# Antibody Fv edits against a bacterial pathogenicity locus protein

Target, pathogenicity locus protein: MTTESRSADRALRSLQSLPGIGPSLAADLARLGFREPEDLAGQDGLTLFRMLEAHTGLRQDPLVLDAFRCACHSASSLEHDKELIKPWVWARTRPSRMELALM

Starting Fv, with heavy (H:) and light (L:) chains each numbered sequentially: VH: QVKLVQSGAEVKKPGASVKVSCKASGYDFTRYPIAWVRQAPGQGLEWIGEILDLVDWTNYAQKFQGRATMTADTSTSTVYMELSSLRSEDTAVYYCARLATPAVKDAVWGQGTTVTVSS VL: DIQMTQSPSSLSASVGDRVTITCQASQDIFKLLNWYQQKPGKAPKLLIYYASNLASGVPSRFSGSGSGTDYTFTISSLQPEDIATYYCQQYFKRPLTFGGGTKVEIK

Modelled complex:
Amino acid sequence: MTTESRSADRALRSLQSLPGIGPSLAADLARLGFREPEDLAGQDGLTLFRMLEAHTGLRQDPLVLDAFRCACHSASSLEHDKELIKPWVWARTRPSRMELALM
Amino acid sequence: QVKLVQSGAEVKKPGASVKVSCKASGYDFTRYPIAWVRQAPGQGLEWIGEILDLVDWTNYAQKFQGRATMTADTSTSTVYMELSSLRSEDTAVYYCARLATPAVKDAVWGQGTTVTVSS
Amino acid sequence: DIQMTQSPSSLSASVGDRVTITCQASQDIFKLLNWYQQKPGKAPKLLIYYASNLASGVPSRFSGSGSGTDYTFTISSLQPEDIATYYCQQYFKRPLTFGGGTKVEIK
Repeated sequence: MTTESRSADRALRSLQSLPGIGPSLAADLARLGFREPEDLAGQDGLTLFRMLEAHTGLRQDPLVLDAFRCACHSASSLEHDKELIKPWVWARTRPSRMELALM
Repeated sequence: QVKLVQSGAEVKKPGASVKVSCKASGYDFTRYPIAWVRQAPGQGLEWIGEILDLVDWTNYAQKFQGRATMTADTSTSTVYMELSSLRSEDTAVYYCARLATPAVKDAVWGQGTTVTVSS
Repeated sequence: DIQMTQSPSSLSASVGDRVTITCQASQDIFKLLNWYQQKPGKAPKLLIYYASNLASGVPSRFSGSGSGTDYTFTISSLQPEDIATYYCQQYFKRPLTFGGGTKVEIK
């Protein structure tokens, strides 16, 4: 872990409070303009996933889409279904790559 | 009150460099990307790149890679953009801006800095 | 890179007219599009973000719509103070890119 990576970990601790958001994804979100969990309120996790793939030029792990969808939902509501704050639950309704291309 | 204030106009010869400053006030500029956008006389807007001090990150449009350098000085709340190997086609107004993102639902622009490159 | 094709490049209309400007992206930008107003000698001013949301303090005569690759900006009743050049800008993908601009004048 580089000195820069450890700095991002501390600077972005609040984003990492969201389910499924580790240091790497928190830094990516910061580059896209998100700094606090409240910034994800009202955002669409699929849109964020598409932006990340466009930003990096690389296909991302489908688990990242699950994490983004969960995080946006968790940030958008004061009361949560206990299942919907678990990132892996979102895999049940995850679009396939073919479906993403058609959407 | 969020504000971006830029340094004054510059006149340069081809081959020289220019360094434009952008002083931020009214917010913690280190936590937001600051972009640089230029506009040649009578032309549209062109994104040069951006800097995010929070994670020590810069990102340049391919056209400017190797010529543009963006830095930040947190002690003075100032971002700099330096453009080297100037040509006449670099004559433009250079803006710094905190642009809208999905999270940031406003935009704040500096007043612009005119850079003129002539023989 | 995402090219933004903006039409028309200029227009002339009377006070009170409905003005429509279009912007087409070379690929889907998922509504991640801003509209700016720029008056001579001034920096751009954000009017619309996320394709259709009015920025704070912007009069309700300004509106935006669209999805996918096709976006529209409308001034419902043109006012003298609306003389400016208008730009669309996508923020889905780096580099951020702008439309070529539409200069709006009063007849």

All structures and outcomes here are computed predictions, and none has been tested by experiment.

## H:P33K

H:P33, in CDR-H1, only grazes target A30 and R31. With lysine in its place, the design is predicted to outperform the starting Fv by a wide margin.

H:K33 lies against target R31 and hydrogen-bonds to its backbone. The longer side chain probably helps by reaching a carbonyl that proline cannot donate to. The gain comes even though H:D53 now sits near the similarly charged target E4. H:P33K is carried forward.

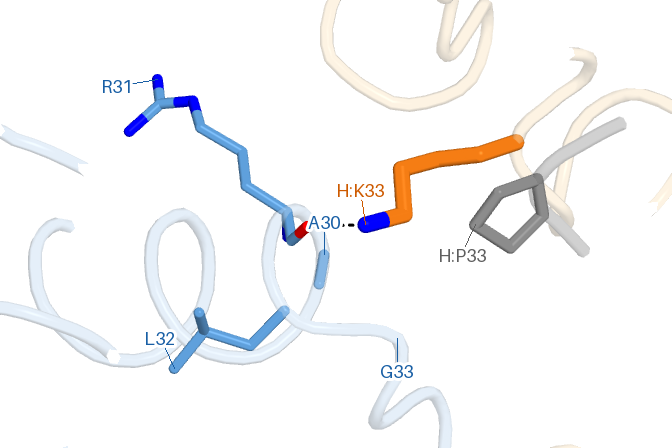
H:P33K beside target A30, R31, L32 and G33, with the old side chain gray, the new one orange and target residues blue. Throughout, dashed lines are the polar contacts of just the one model drawn; the text follows the consensus of the predictions, so the two can differ.

## L:F30N

L:F30, in CDR-L1, rests against R50 on a target helix. The L:F30N variant's predicted affinity falls far below that of the best design so far.

Asparagine hydrogen-bonds to R50, but the packing is gone. A single exposed hydrogen bond, competing with water, is probably a poor substitute for a broad ring against the arginine.

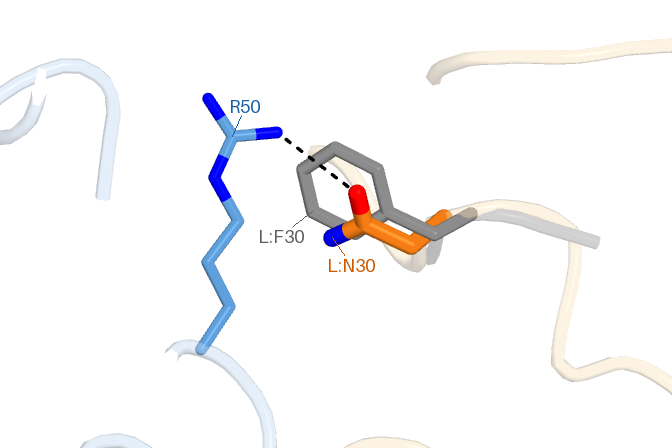
L:F30N with target R50.

## H:D28M and H:P102M

H:D28 is at the edge of the interface, brushing target S7. H:P102, in CDR-H3, contacts target F34 and M51, and its backbone hydrogen-bonds to Q43. The two methionines severely compromise predicted affinity.

The variant has no reliable pose. Losing the well-connected proline is the more obvious suspect, but this design cannot separate the two edits.

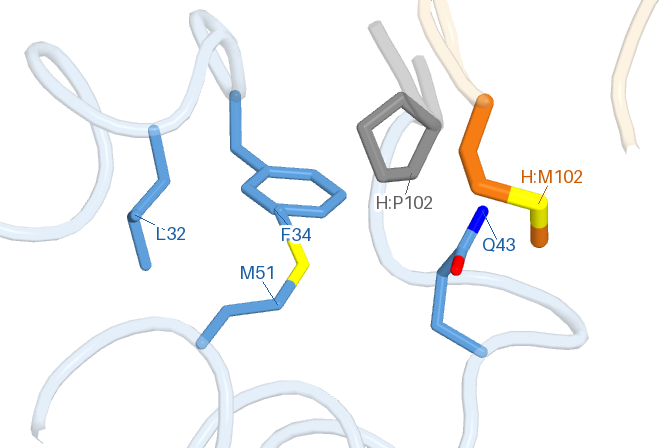
H:P102M overlaid on the earlier pose, with target L32, F34, Q43 and M51.

## L:F92D

L:F92, in CDR-L3, covers target R50, M51 and A54. L:F92D appears highly detrimental to predicted binding.

The Fv can no longer be placed with confidence. Although R50 offers an opposite charge, M51 and A54 are nonpolar, and a short carboxylate probably suits them badly.

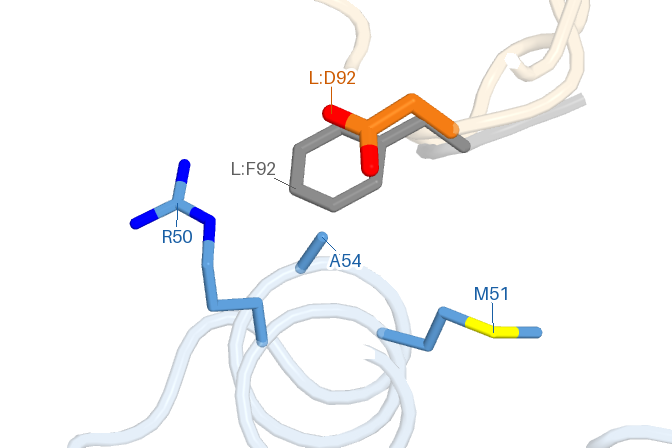
L:F92D with target R50, M51 and A54.

## H:K33P and L:F30D

This design restores proline where H:K33 bonds to the backbone of target R31, and puts aspartate where L:F30 meets target R50. The pair is predicted to weaken binding greatly.

L:D30 forms a salt bridge with R50 and both touches and hydrogen-bonds to target T47. L:D28 also pairs with R50. Meanwhile, H:P33 loses the backbone bond. Undoing the earlier gain probably accounts for some of the drop, so the aspartate's own effect is unknown, but the new salt bridges do not rescue the design.

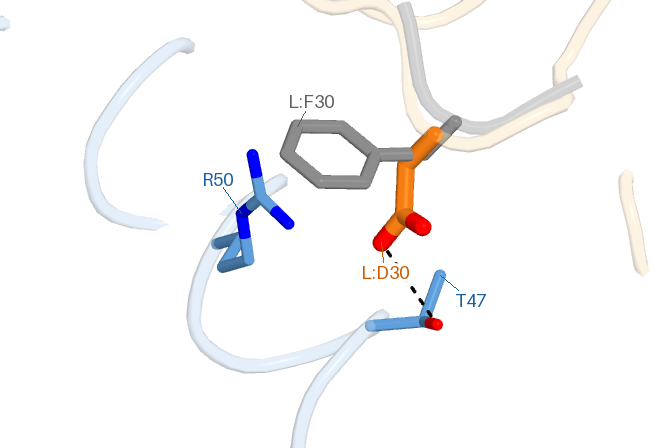
L:F30D with target T47 and R50.

## H:Y32Q

H:Y32, in CDR-H1, lies along R35 in a target loop and hydrogen-bonds to it. With glutamine here, the design is predicted to underperform the best design so far by a large margin.

No dependable pose emerges. Glutamine can form hydrogen bonds too, which suggests that the ring's flat surface and reach matter.

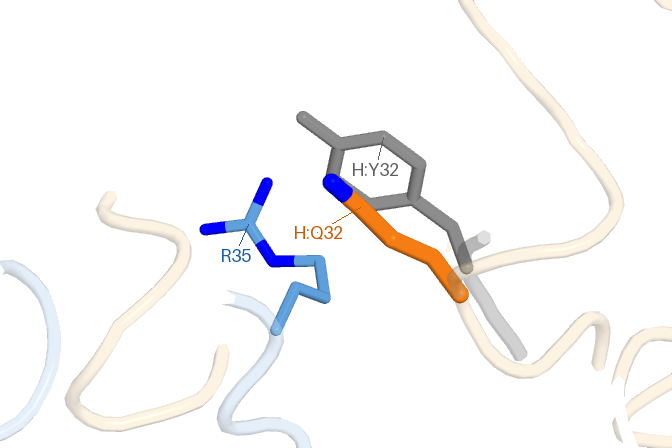
H:Y32Q overlaid on the earlier pose, with target R35.

## L:K93P

L:K93, in CDR-L3, contacts target A54. The L:K93P variant's predicted affinity decreases sharply.

Its pose is uncertain, and one small contact hardly explains so large a loss. Proline restricts the backbone and removes an amide hydrogen, so it may distort the loop that presents L:F92.

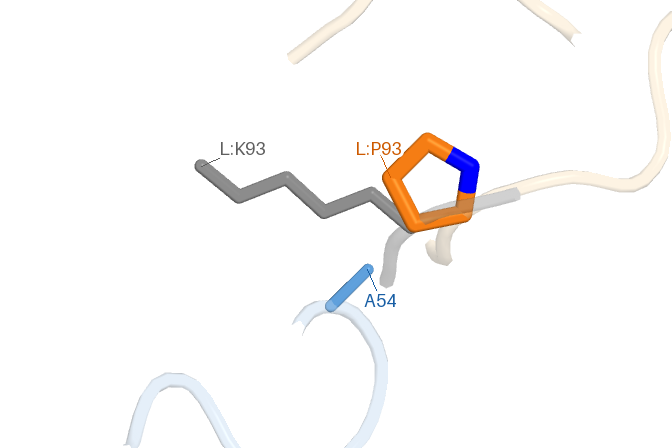
L:K93P with target A54.

## H:P102R

This edit changes only the proline that sits against target F34 and M51 and bonds through its backbone to Q43. H:P102R heavily compromises predicted affinity.

Again the binding mode is unresolved. Both designs that put a long, flexible side chain here do poorly, suggesting that the site favors proline's compact shape, its hold on the loop, or both.

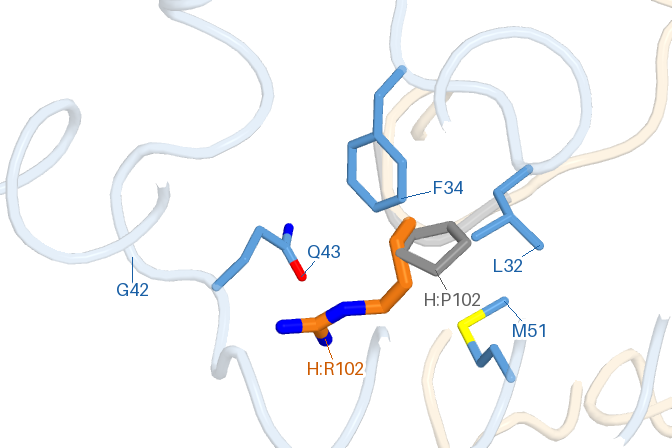
H:P102R overlaid on the earlier pose, with target L32, F34, G42, Q43 and M51.

## H:Y32G and H:V104Q

H:Y32 supplies packing and a hydrogen bond to target R35, while H:V104, in CDR-H3, skims target G33 and R35. Together, H:Y32G and H:V104Q appear very detrimental to modelled binding.

There is no trustworthy pose to inspect. Removing the ring could be enough, given the result for H:Y32Q, but the share due to H:V104Q is unknown.

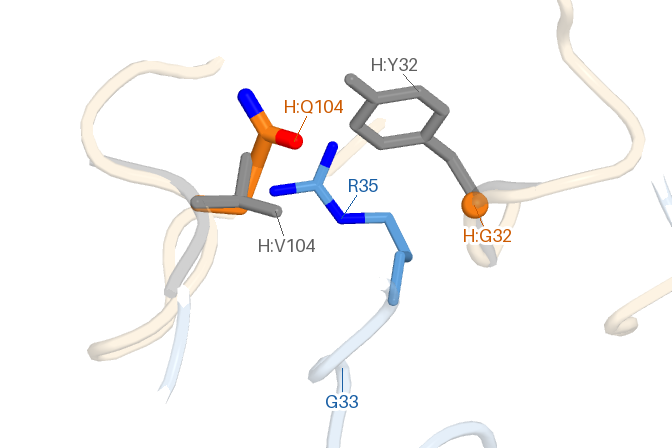
H:Y32G and H:V104Q overlaid on the earlier pose, with target G33 and R35.

## L:F92Y

This edit adds a hydroxyl to the ring that spans target R50, M51 and A54. Its predicted effect is to weaken binding, though less than aspartate does.

L:Y92 keeps R50 and A54 but loses M51. H:D53 also moves away from target E4, without any net benefit. As with aspartate, polarity seems to fit poorly on this patch, and retaining the ring probably limits the damage.

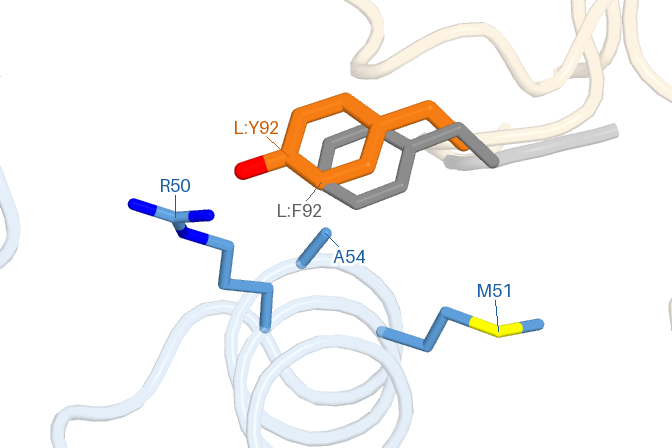
L:F92Y with target R50, M51 and A54.

## H:E50L

H:E50, in CDR-H2, has only marginal contact with target H55. The leucine variant is predicted to fall well short of the best design so far.

It has no convincing pose, which the contacts do not explain. The glutamate may support neighboring binder residues, perhaps by balancing the charge of H:K33.

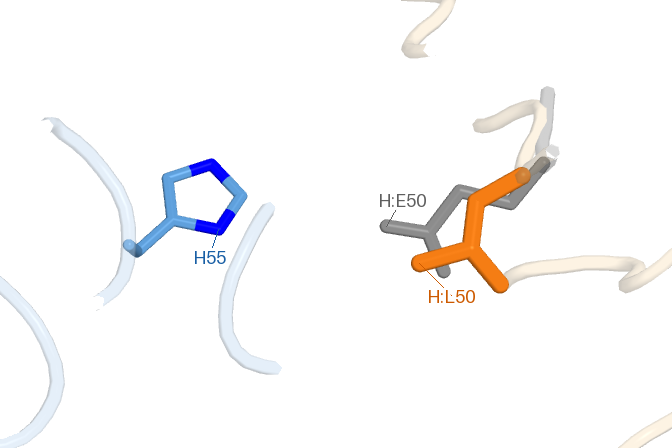
H:E50L overlaid on the earlier pose, with target H55.

## H:V104I and L:F30S

H:V104 lightly touches target G33 and R35, and L:F30 leans on target R50. With isoleucine and serine in their places, predicted affinity decreases steeply.

The pose shifts, and H:D53 leaves the vicinity of target E4. H:I104 grazes only G33, and L:S30 scarcely reaches R50. Neither edit is isolated, but the result fits the earlier losses in designs lacking the L:F30 ring.

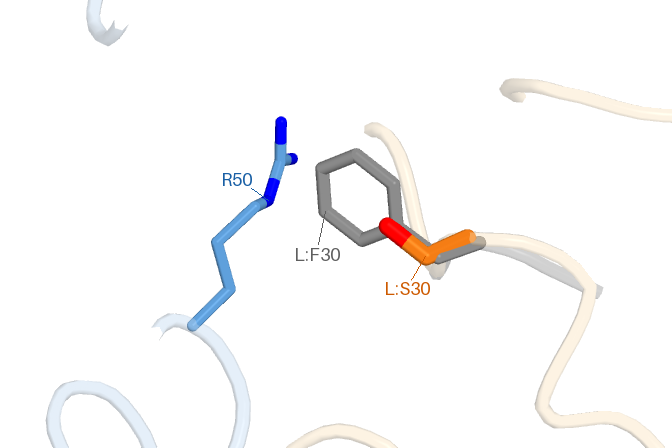
L:F30S with target R50.

## H:W57Y

H:W57, in CDR-H2, contacts target R31 and H55. H:W57Y spares predicted affinity, leaving it about level with the best design so far.

Tyrosine keeps both contacts, so the smaller ring seems sufficient. Elsewhere, H:L52 loses target R31, H:T74 loses its packing and hydrogen bond with target E4, and H:D56 approaches E4's like charge, all with little net effect. Tryptophan is retained.

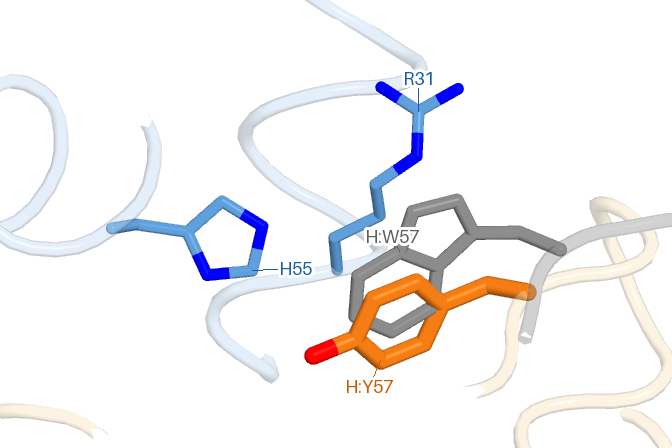
H:W57Y with target R31 and H55.

## H:R31K and H:V55I

H:R31, in CDR-H1, lies against target R35 and forms a salt bridge with E36 in the starting structure. H:V55, in CDR-H2, touches target L12 and A27. H:R31K and H:V55I together appear beneficial to predicted binding.

H:K31 still contacts R35, with no salt bridge to E36. H:I55 keeps L12 and trades A27 for target R31, which H:L52 gives up. The larger branched side chain may fill the space between these helices better, but neither edit can be credited alone. Both are carried forward.

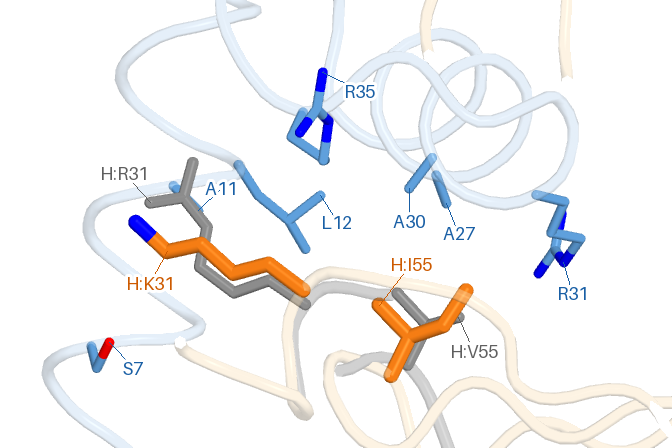
H:V55I and H:R31K with target S7, A11, L12, A27, A30, R31 and R35.

## H:T58I

H:T58, in CDR-H2, has no persistent contact with the target. Isoleucine here is predicted to weaken binding relative to the best design so far.

H:I58 makes no lasting contact either. H:L54 gains target L12 and H:I55 gains A27, while H:T74 loses its contacts with target E4 and H:D53 moves away from it. These mixed changes give no clear explanation, though an indirect effect on the loop is plausible.

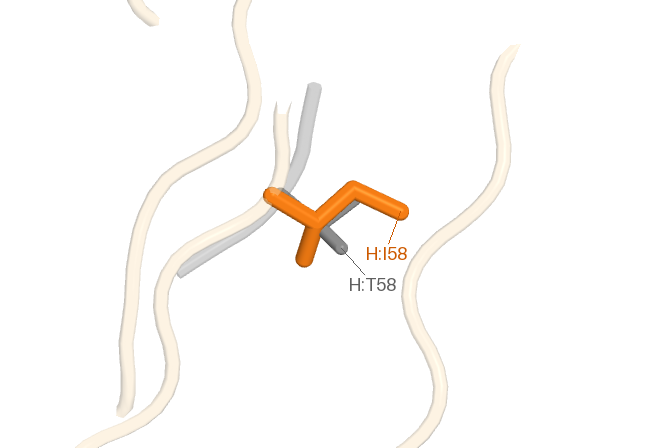
H:T58I, with no target residue close enough to be drawn.

## L:R94L

L:R94, in CDR-L3, rests on target H55. With leucine here, the design is predicted to outperform the best design so far.

L:L94 keeps that contact, and the backbone of L:Y91 gains a hydrogen bond to H55. A shorter, uncharged side chain may let the loop settle closer to the histidine. H:L54 also gains target L12 and H:I55 gains A27, but the same contacts arise with H:T58I, so they are unlikely to explain the improvement alone. L:R94L is carried forward.

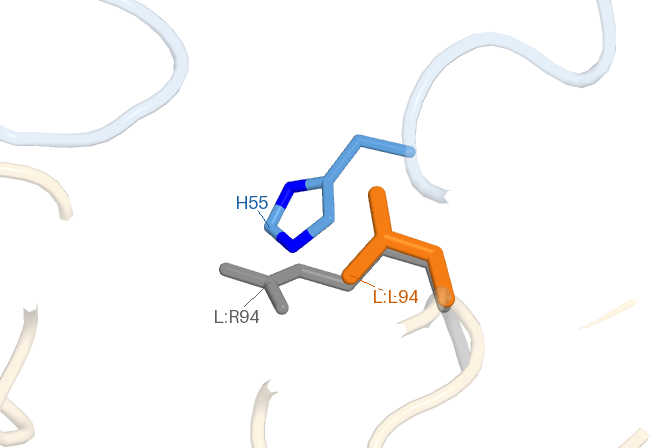
L:R94L with target H55.

## The overall best design

The best design combines H:R31K, H:P33K, H:V55I and L:R94L. It has a confidently modelled interface and is predicted to bind far better than the starting Fv.

Final sequence: VH: QVKLVQSGAEVKKPGASVKVSCKASGYDFTKYKIAWVRQAPGQGLEWIGEILDLIDWTNYAQKFQGRATMTADTSTSTVYMELSSLRSEDTAVYYCARLATPAVKDAVWGQGTTVTVSS VL: DIQMTQSPSSLSASVGDRVTITCQASQDIFKLLNWYQQKPGKAPKLLIYYASNLASGVPSRFSGSGSGTDYTFTISSLQPEDIATYYCQQYFKLPLTFGGGTKVEIK

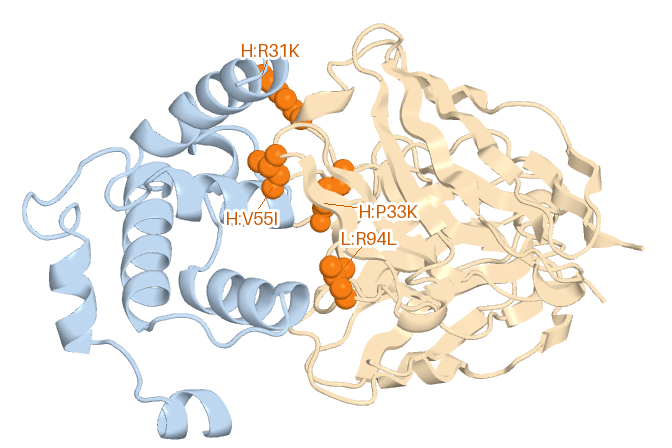
The final complex, with the target pale blue, the binder pale orange and side chains that differ from the start as orange spheres.

## What this target wants from a binder

The predictions favor aromatic rings against the target's arginines: H:Y32 on R35, L:F30 on R50, and tryptophan or tyrosine at H:57 on R31. They also favor lysine at H:33, where it can hydrogen-bond to the backbone of target R31.

Nonpolar side chains carry much of the remaining interface. L:F92 covers target R50, M51 and A54, and L:L94 meets H55, which also bonds to the CDR-L3 backbone. H:P102 fits against target F34, L48 and M51 while its backbone bonds to Q43. H:L54 and H:I55 together cover target A8, A11, L12 and A27, though isoleucine's benefit is seen only alongside H:R31K.

The predictions disfavor trading rings for smaller polar residues, even when a new hydrogen bond forms. They also argue against polarity at L:92, long side chains at H:102 and proline at L:93. H:E50 and H:T58 are best kept, since hydrophobic replacements lower predicted affinity even though these residues have little or no direct contact with the target.